A tyrosine on a β-strand stood out in the binding site of this target, a PqqD family protein from Phyllobacteriaceae. The site also held valines, acidic side chains and a helical stretch of leucines and phenylalanine, and its partner was a 72-residue helical minibinder. Every structure and every change in binding described here was computed, not measured.

Target sequence: MILSSRFALASDNIVSESFDGEFVVVDLTFGKYFSFSDSGNVIWQAVSSGLSAAELLGVDQSKNPLLAVSEVEAFVLRLLEAGLIVERADTEGAADGLADSLREQLQNAAEKPDIQVFDDLADLFLADPIHDVEEPAGWPVVRPT

Starting binder: SAAAARKRPNPTPRERRINKFVGLMLVNHVRDMLDRNGGTDAEYRRLRRLRRRVERGDDFYEIFEQLVYMMR

The two are predicted to dock like this:
């Protein structure tokens, strides 16, 4: 069941970093990058840190109407579909207290969980798999998909 | 098309912030690579210049193009 599952980043090419409490995620394989709504940032932090969505939501699942269980489940499925996370075969819990902090942030969220995908740089990453193009000083030749 | 991928029309403040964060992340990635591979003084200076351009909010497509080249 997705809500009770724990996940890891899909590969070493998924890079996630927080700036001023807001995450950006980059898929260096495909040249895609991602941003989230305010509740999306909280869920991303939980999931990428090893918390299940169930552990994040706890017993207060219905306090914020924007964070219905179905909305949280749908968001986690979108993370899977985007190729950002994979199910873990084993589970190591996140540090105690993280769930409490993130739950508080969810209670104050003003937006439904959402992800925005940017692919306007994909051509730069797909042109040449880790290969120096010596001929032109400019952009290397775009390879077929 | 290549023209469409070249630049975005007038980005929103949120899009500019996201682009800045992605740029800084790519700079960090290139820095790590140079540290592992033994980067030259010229490469480190170029990276610092690119970082300043990211922070100023210069044309992100051109900056990202240069950062991707440095990853190779």
């Amino acid at each position: 069941m997705i809500l009770s599952s724990r996940f890891a980043l899909a590969s070493d090419n998924i890079v996630s970093e927080s700036f001023d409490g807001e995450f950006v995620v980059v898929d260096l394989t495909f040249g895609k990058y991602f941003s989230f709504s305010d509740s999306g940032n909280v869920i991303w932090q939980a999931v990428s840190s090893g918390l299940s969505a169930a552990e994040l939501l706890g017993v207060d699942q219905s306090k914020n109407p924007l964070l219905a269980v179905s909305e949280v489940e749908a968001f986690v499925l979108r993370l899977l579909e985007a190729g950002l996370i994979v199910e873990r075969a084993d589970t190591e819990g996140a540090a105690d207290g993280l769930a409490d902090s993130l739950r508080e942030q969810l209670q104050n969220a003003a937006e439904k969980p959402d992800i925005q995908v940017f692919d306007d740089l994909a051509d730069l990453f797909l042109a040449d798999p880790i290969h120096d193009v010596e001929e032109p000083a400019g952009w290397p030749v775009v390879r077929p998909t | 098309s290549a023209a469409a991928a070249r630049k975005r029309p007038n980005p929103t403040p949120r899009e500019r912030r996201i682009n800045k964060f992605v740029g800084l992340m790519l700079v960090n990635h290139v820095r790590d690579m140079l540290d592992r591979n033994g980067g030259t003084d010229a490469e480190y200076r170029r990276l610092r210049r690119l970082r300043r351009r990211v922070e100023r909010g210069d044309d992100f497509y051109e900056i990202f193009e240069q950062l991707v080249y440095m990853m190779r």

The binder's second helix lay against the target's strands, including that tyrosine, Tyr33, while its fourth helix met target Leu121, Leu124 and Phe125. Each variant was built on the running best, initially the starting binder, and compared with it. All mutations were in the binder, and residues are the binder's unless marked as the target's.

## Positions 15 and 17

This variant put leucine in place of Glu15 and alanine in place of Arg17, both in the second helix. Glu15 had only grazed target Phe118, whereas Arg17 had formed a salt bridge with target Glu22. The prediction for the pair was that binding was sharply down.

The binder could not be placed reliably on the target. Loss of the salt bridge was a plausible cause, though the two effects could not be separated. Neither mutation was kept.

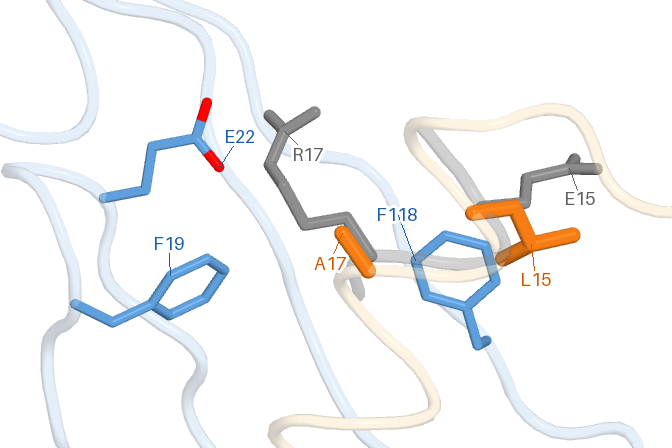
Leucine in place of Glu15 and alanine in place of Arg17, with old side chains gray, new ones orange, and target Phe19, Glu22 and Phe118 blue. Each close-up shows one of several predicted models, with close polar atoms joined by dashes; the text counts only contacts that most of the models share.

## Positions 8 and 21

Glutamate in place of Arg8 came with valine in place of Phe21. Arg8, in a loop, had paired with target Asp120, and Phe21, in the second helix, had rested against target Phe19 and Val24. Predicted binding, given these mutations, stayed about level.

Glu8 made no lasting contact, while Val21 reached the same partners as phenylalanine. Apparently neither the loop's salt bridge nor the ring was essential. The running best stood.

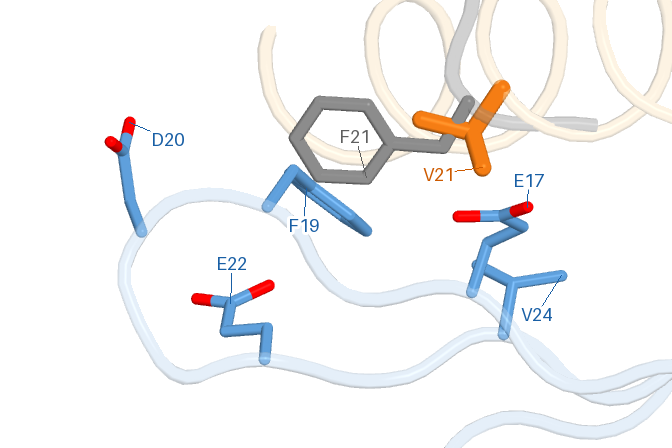
Valine in place of Phe21, near target Phe19, Glu22 and Val24.

## Position 25

Tyrosine in place of Met25 changed a second-helix residue that had nestled among target Val15, Ser16, Glu17, Val24 and Val26. In this variant, modelled recognition of the target was far poorer.

Tyrosine lost touch with target Ser16 and Val24, and as the binder shifted, its Val22 left target Val26. A rigid, bulky ring probably could not follow the surface as methionine had. Met25 stayed.

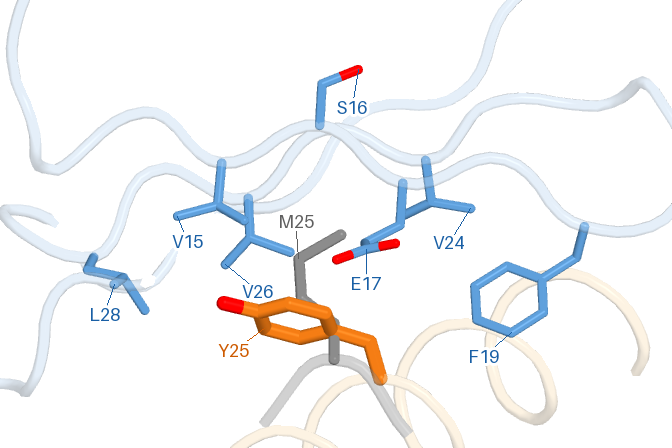
Tyrosine in place of Met25, among target Val15, Glu17, Val24 and Val26.

## Positions 8 and 18

Lysine in place of Arg8 accompanied tyrosine in place of Ile18. The arginine had bridged to target Asp120, and the isoleucine, in the second helix, had lain against target Tyr33, Ser35 and Phe118. With both mutations, the computed association seemed to deteriorate greatly.

Lys8 found no stable partner. Tyr18 kept isoleucine's neighbours, but the binder moved and Arg14 lost its hydrogen bonds. Since position 8 had tolerated even glutamate, the bulk of Tyr18 was the likelier cause. Both mutations were dropped.

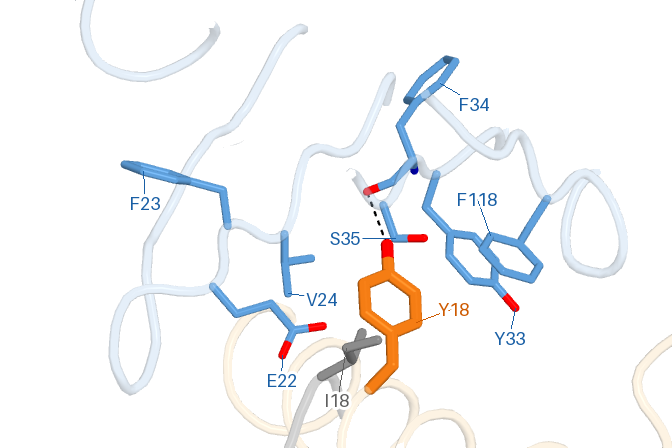
Tyrosine in place of Ile18, beside target Tyr33, Ser35 and Phe118.

## Positions 17 and 25

Lysine in place of Arg17 altered the partner of target Glu22, and glutamine in place of Met25 altered the residue covering the target's strand valines. This binder was predicted to underperform the running best by a wide margin.

Lys17 turned to target Phe19 and Asp20, Gln25 retained only target Val15, and Ile18 left target Ser35 and Phe118. A polar amide probably suited the valines poorly, although the redirected salt bridge may also have mattered. The variant was set aside.

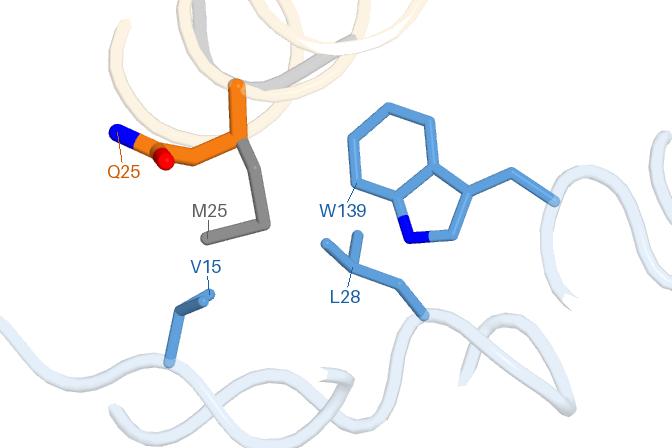
Glutamine in place of Met25, with target Val15, Leu28 and Trp139 and the old binder overlaid on the new pose.

## Position 26

Lysine in place of Leu26 changed a second-helix residue that had merely brushed target Leu28. The computed call was that binding was far down.

Lys26 formed a salt bridge with target Asp128, but the binder shifted. Asn19 lost target Tyr33, Val22 lost target Val26, and Met25 lost target Val15. The new charge pair may have drawn the helix off its seat on the strands. Leu26 was retained.

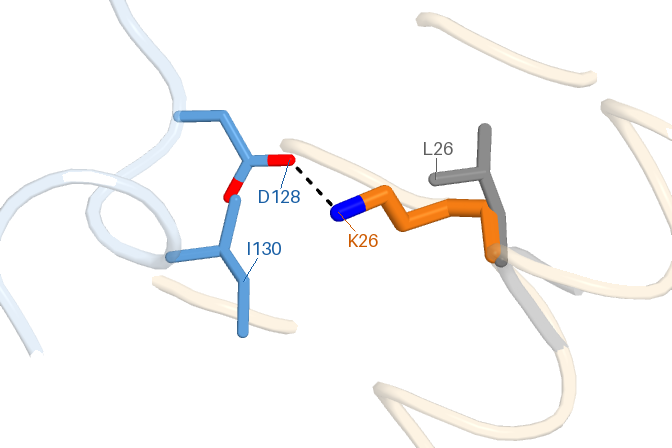
Lysine in place of Leu26, with target Asp128 and Ile130 and the old binder overlaid on the new pose.

## Position 68

Isoleucine in place of Val68 enlarged a fourth-helix side chain that had touched target Leu124 and Phe125. Binding to the target was predicted to stay roughly level.

Ile68 met the same residues, and a shift traded some contacts along the second helix. This nonpolar patch seemed to have room for an extra carbon without rewarding it, and valine remained.

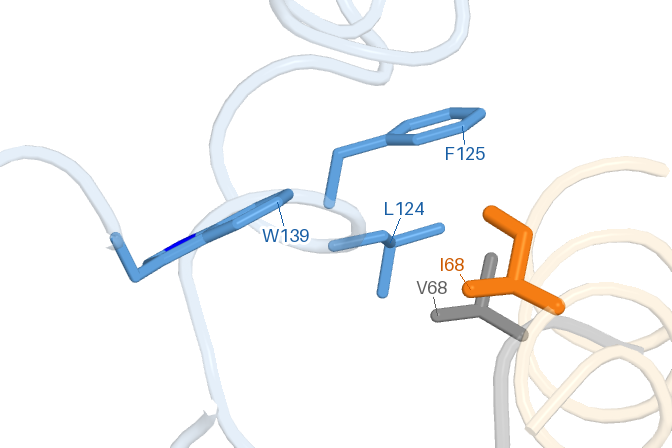
Isoleucine in place of Val68, near target Leu124, Phe125 and Trp139.

## Position 19

Phenylalanine in place of Asn19 changed a second-helix residue that had hydrogen-bonded to target Tyr33. In this variant, predicted recognition of the target was essentially intact.

The new ring lay against target Tyr33 and Phe118, so aromatic packing may have made up for the missing hydrogen bond. The mutation was not carried forward.

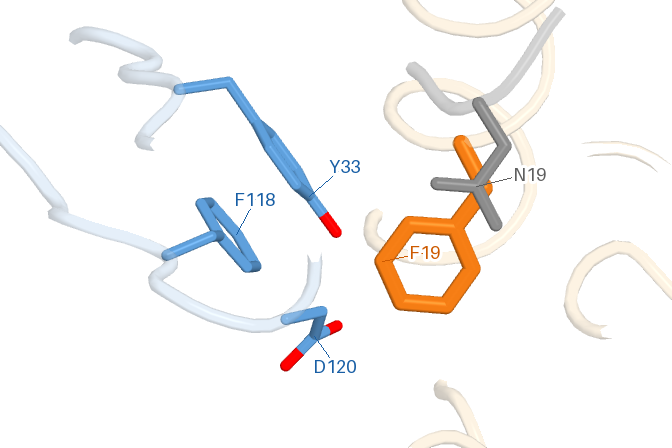
Phenylalanine in place of Asn19, beside target Tyr33, Phe118 and Asp120.

## Positions 25 and 72

Tyrosine in place of Met25 was combined with phenylalanine in place of Arg72. Met25 had covered the target's strand valines, and Arg72, at the chain's end, had hydrogen-bonded to the backbone of target Leu124. With this pair, the modelled association seemed to deteriorate severely.

Phe72 reached target Pro129, but Tyr25 held only target Val15. Tyrosine alone had already caused a large predicted loss, so it probably explained this one too. Neither mutation was adopted.

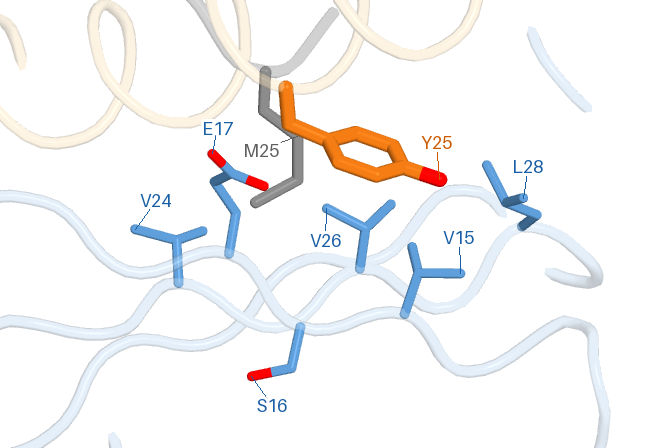
Tyrosine in place of Met25, with target Val15, Ser16, Val24 and Val26.

## Position 17

Valine in place of Arg17 changed only the residue that had bridged to target Glu22. In the prediction, this binder fell far short of the running best.

As with the variant carrying alanine here, no reliable bound arrangement emerged. Valine cannot form a salt bridge and also favors helices less. Together with the lysine variant, this suggested that arginine's reach and shape mattered as well as its charge. Arg17 stayed.

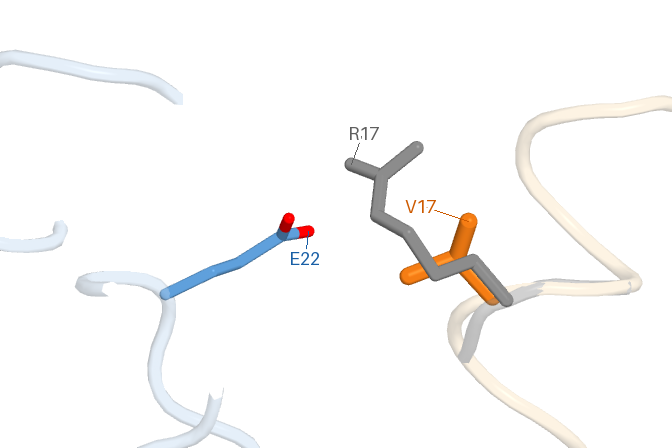
Valine in place of Arg17, near target Glu22, with the variant overlaid on the earlier design's pose.

## Positions 8 and 64

Leucine in place of Arg8 came with tyrosine in place of Phe64. Arg8 had paired with target Asp120, and Phe64, in the fourth helix, had leaned on target Leu121. The call for these mutations was that predicted binding was about flat.

Leu8 had no persistent contact, and Tyr64 still met target Leu121. The loop's salt bridge again looked dispensable, and the added hydroxyl seemed to change little. The running best was unchanged.

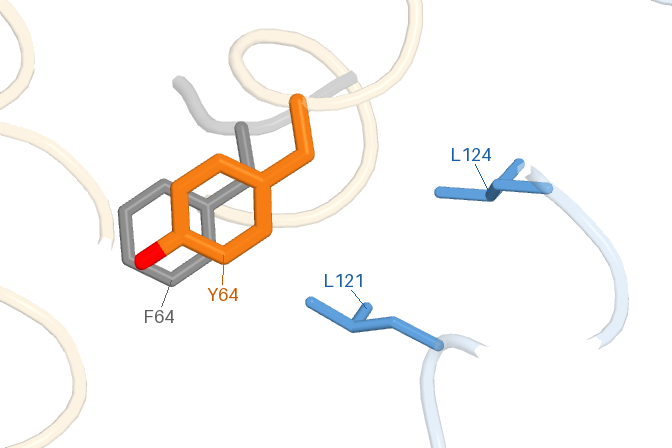
Tyrosine in place of Phe64, beside target Leu121 and Leu124.

## Positions 24 and 61

This variant had methionine in place of Leu24 and methionine in place of Tyr61. Leu24, in the second helix, had made no regular contact, while Tyr61, in the fourth, had touched target Leu121 and Leu124. Computed binding, given both mutations, stayed near its previous level.

Met24 remained unengaged, Met61 moved to target Asp120, and Arg14 gained a salt bridge with target Glu22. Gains and losses may have cancelled. Neither mutation was kept.

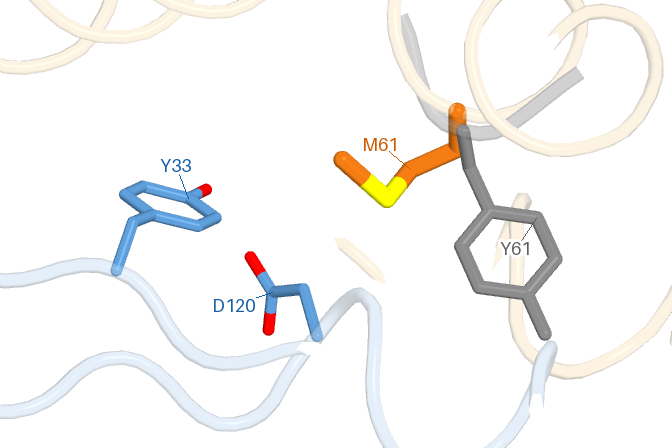
Methionine in place of Tyr61, with target Tyr33 and Asp120 and the old binder overlaid on the new pose.

## Position 14

Glutamate in place of Arg14 reversed the charge of a second-helix residue that had hydrogen-bonded to target Ser35 and Gln116. Recognition of the target was predicted to be largely intact.

Glu14 held no partner, but Phe21 reached target Glu22, Val22 reached target Val24, and Asn28 hydrogen-bonded to target Glu17. Perhaps these contacts compensated, or perhaps the original bonds had contributed little. Arg14 remained.

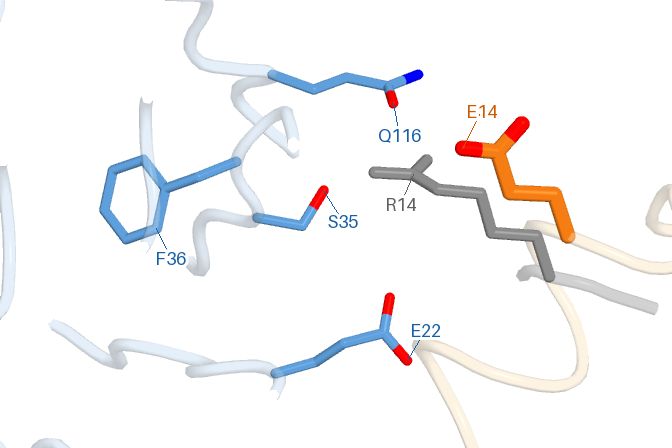
Glutamate in place of Arg14, near target Glu22, Ser35, Phe36 and Gln116.

## Positions 21 and 72

Arginine in place of Phe21 accompanied lysine in place of Arg72. Phe21 had rested on target Phe19 and Val24, and Arg72 had bonded to the backbone of target Leu124. With these mutations, the modelled association seemed to improve.

Arg21 preserved the packing and added a salt bridge with target Glu22, while Lys72 bonded to the backbone of both target Leu124 and Ala127. Extra positive charge plausibly suited this acidic site, but either mutation could have been responsible. Both entered the running best.

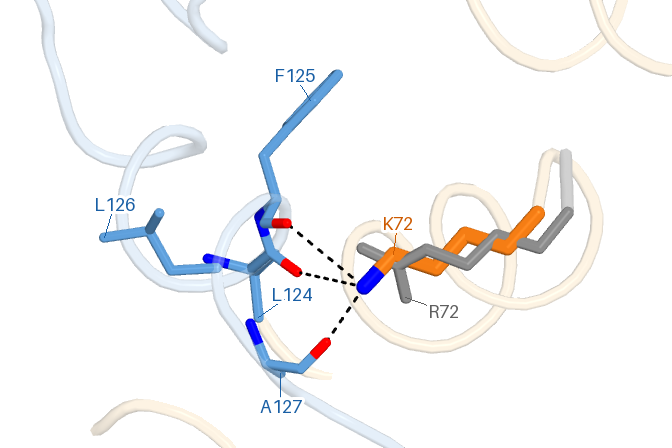
Lysine in place of Arg72, with target Leu124 through Ala127 and the old binder overlaid on the new pose.

## Position 25 revisited

Leucine in place of Met25 changed a residue that by now touched target Phe19 as well as target Val15, Ser16, Glu17, Val24 and Val26. This binder was predicted to outbind the running best.

Leu25 kept all those partners except target Phe19, which Leu24 picked up. Val22 gained target Val24, and Asn28 hydrogen-bonded to target Glu17. More compact than tyrosine, less polar than glutamine and less flexible than methionine, leucine probably seated the helix more snugly. It was carried forward with Arg21 and Lys72.

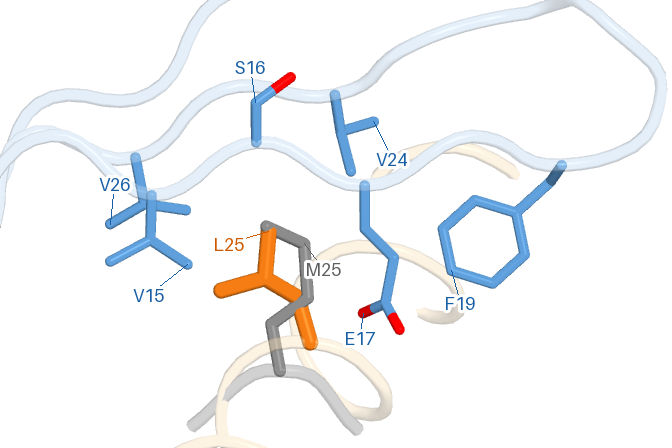
Leucine in place of Met25, among target Val15, Glu17, Phe19, Val24 and Val26.

## Positions 21 and 64

Phenylalanine in place of Arg21 came with valine in place of Phe64. Arg21 had lain against target Phe19, Glu22 and Val24, forming a salt bridge with the glutamate, and Phe64 had touched target Leu121. The prediction for this pair was that binding was up.

Phe21 kept those neighbours without the salt bridge, and Val64 met both target Leu121 and Leu124. Leu26 gained target Phe125, though Asn19 lost its bond to target Tyr33. The smaller valine may have let the binder settle differently, but neither mutation was tested alone. Both joined Leu25 and Lys72 in the running best.

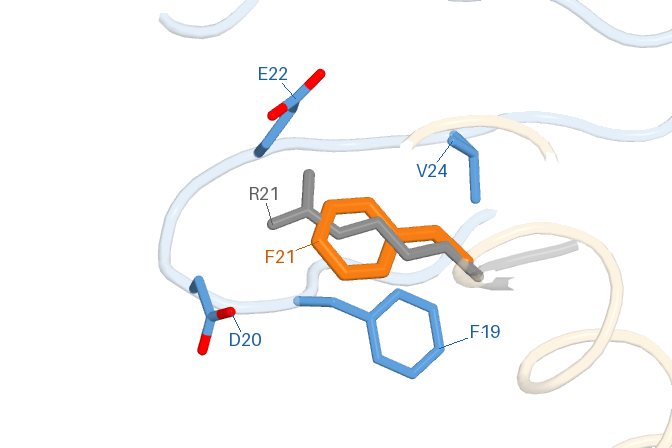
Phenylalanine in place of Arg21, near target Phe19, Asp20, Glu22 and Val24.

## Position 8

Methionine in place of Arg8 changed the loop residue, which now lay against target Phe118. Expected binding, given this mutation, stayed about level.

Met8 made the same contact, presumably because its chain could stand in for arginine's nonpolar stem. Elsewhere, Asn19 regained target Tyr33 and Tyr61 exchanged partners. Arg8 was retained.

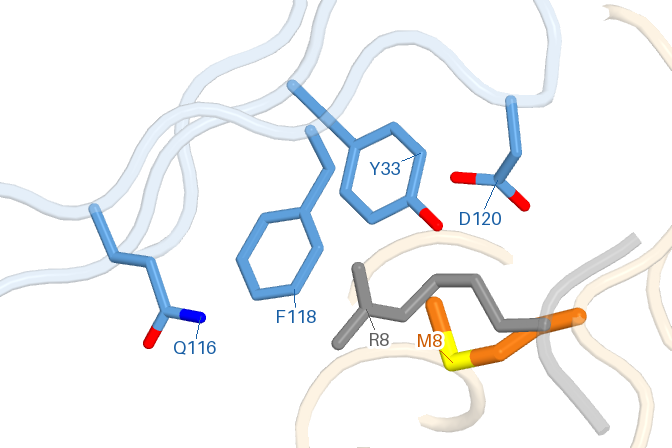
Methionine in place of Arg8, near target Tyr33, Gln116, Phe118 and Asp120.

## The design and its interface

The overall best design carried leucine in place of Met25, valine in place of Phe64 and lysine in place of Arg72. It was predicted to bind far better than the start, with a confidently modelled interface.

Final binder: SAAAARKRPNPTPRERRINKFVGLLLVNHVRDMLDRNGGTDAEYRRLRRLRRRVERGDDFYEIVEQLVYMMK

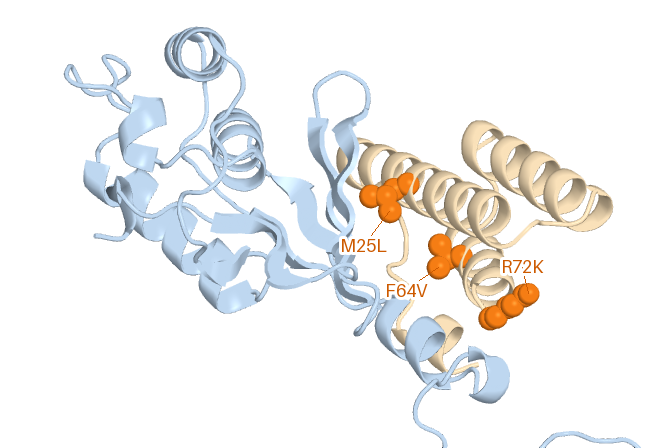
The whole final complex, with the target pale blue, the binder pale orange and the side chains that differ from the start as orange spheres.

The predictions favored an interface carried by the second helix. They called for arginine at position 17 facing target Glu22, an aliphatic side chain such as isoleucine at 18 against target Tyr33 and Phe118, and leucine at 25 over target Val15, Val24 and Val26. Phe21, Val22 and Leu26 completed that face, although position 21 also accepted valine or arginine in paired mutations.

On the fourth helix, modest nonpolar side chains at 64 and 68 sufficed for target Leu121, Leu124 and Phe125. Positions 8, 14, 19 and 61 tolerated changes in chemistry, and the separate value of Lys72 remained uncertain. The predictions argued against replacing Arg17, or placing tyrosine at 25 or lysine at 26. Less directly, they also disfavored tyrosine at 18 and glutamine at 25.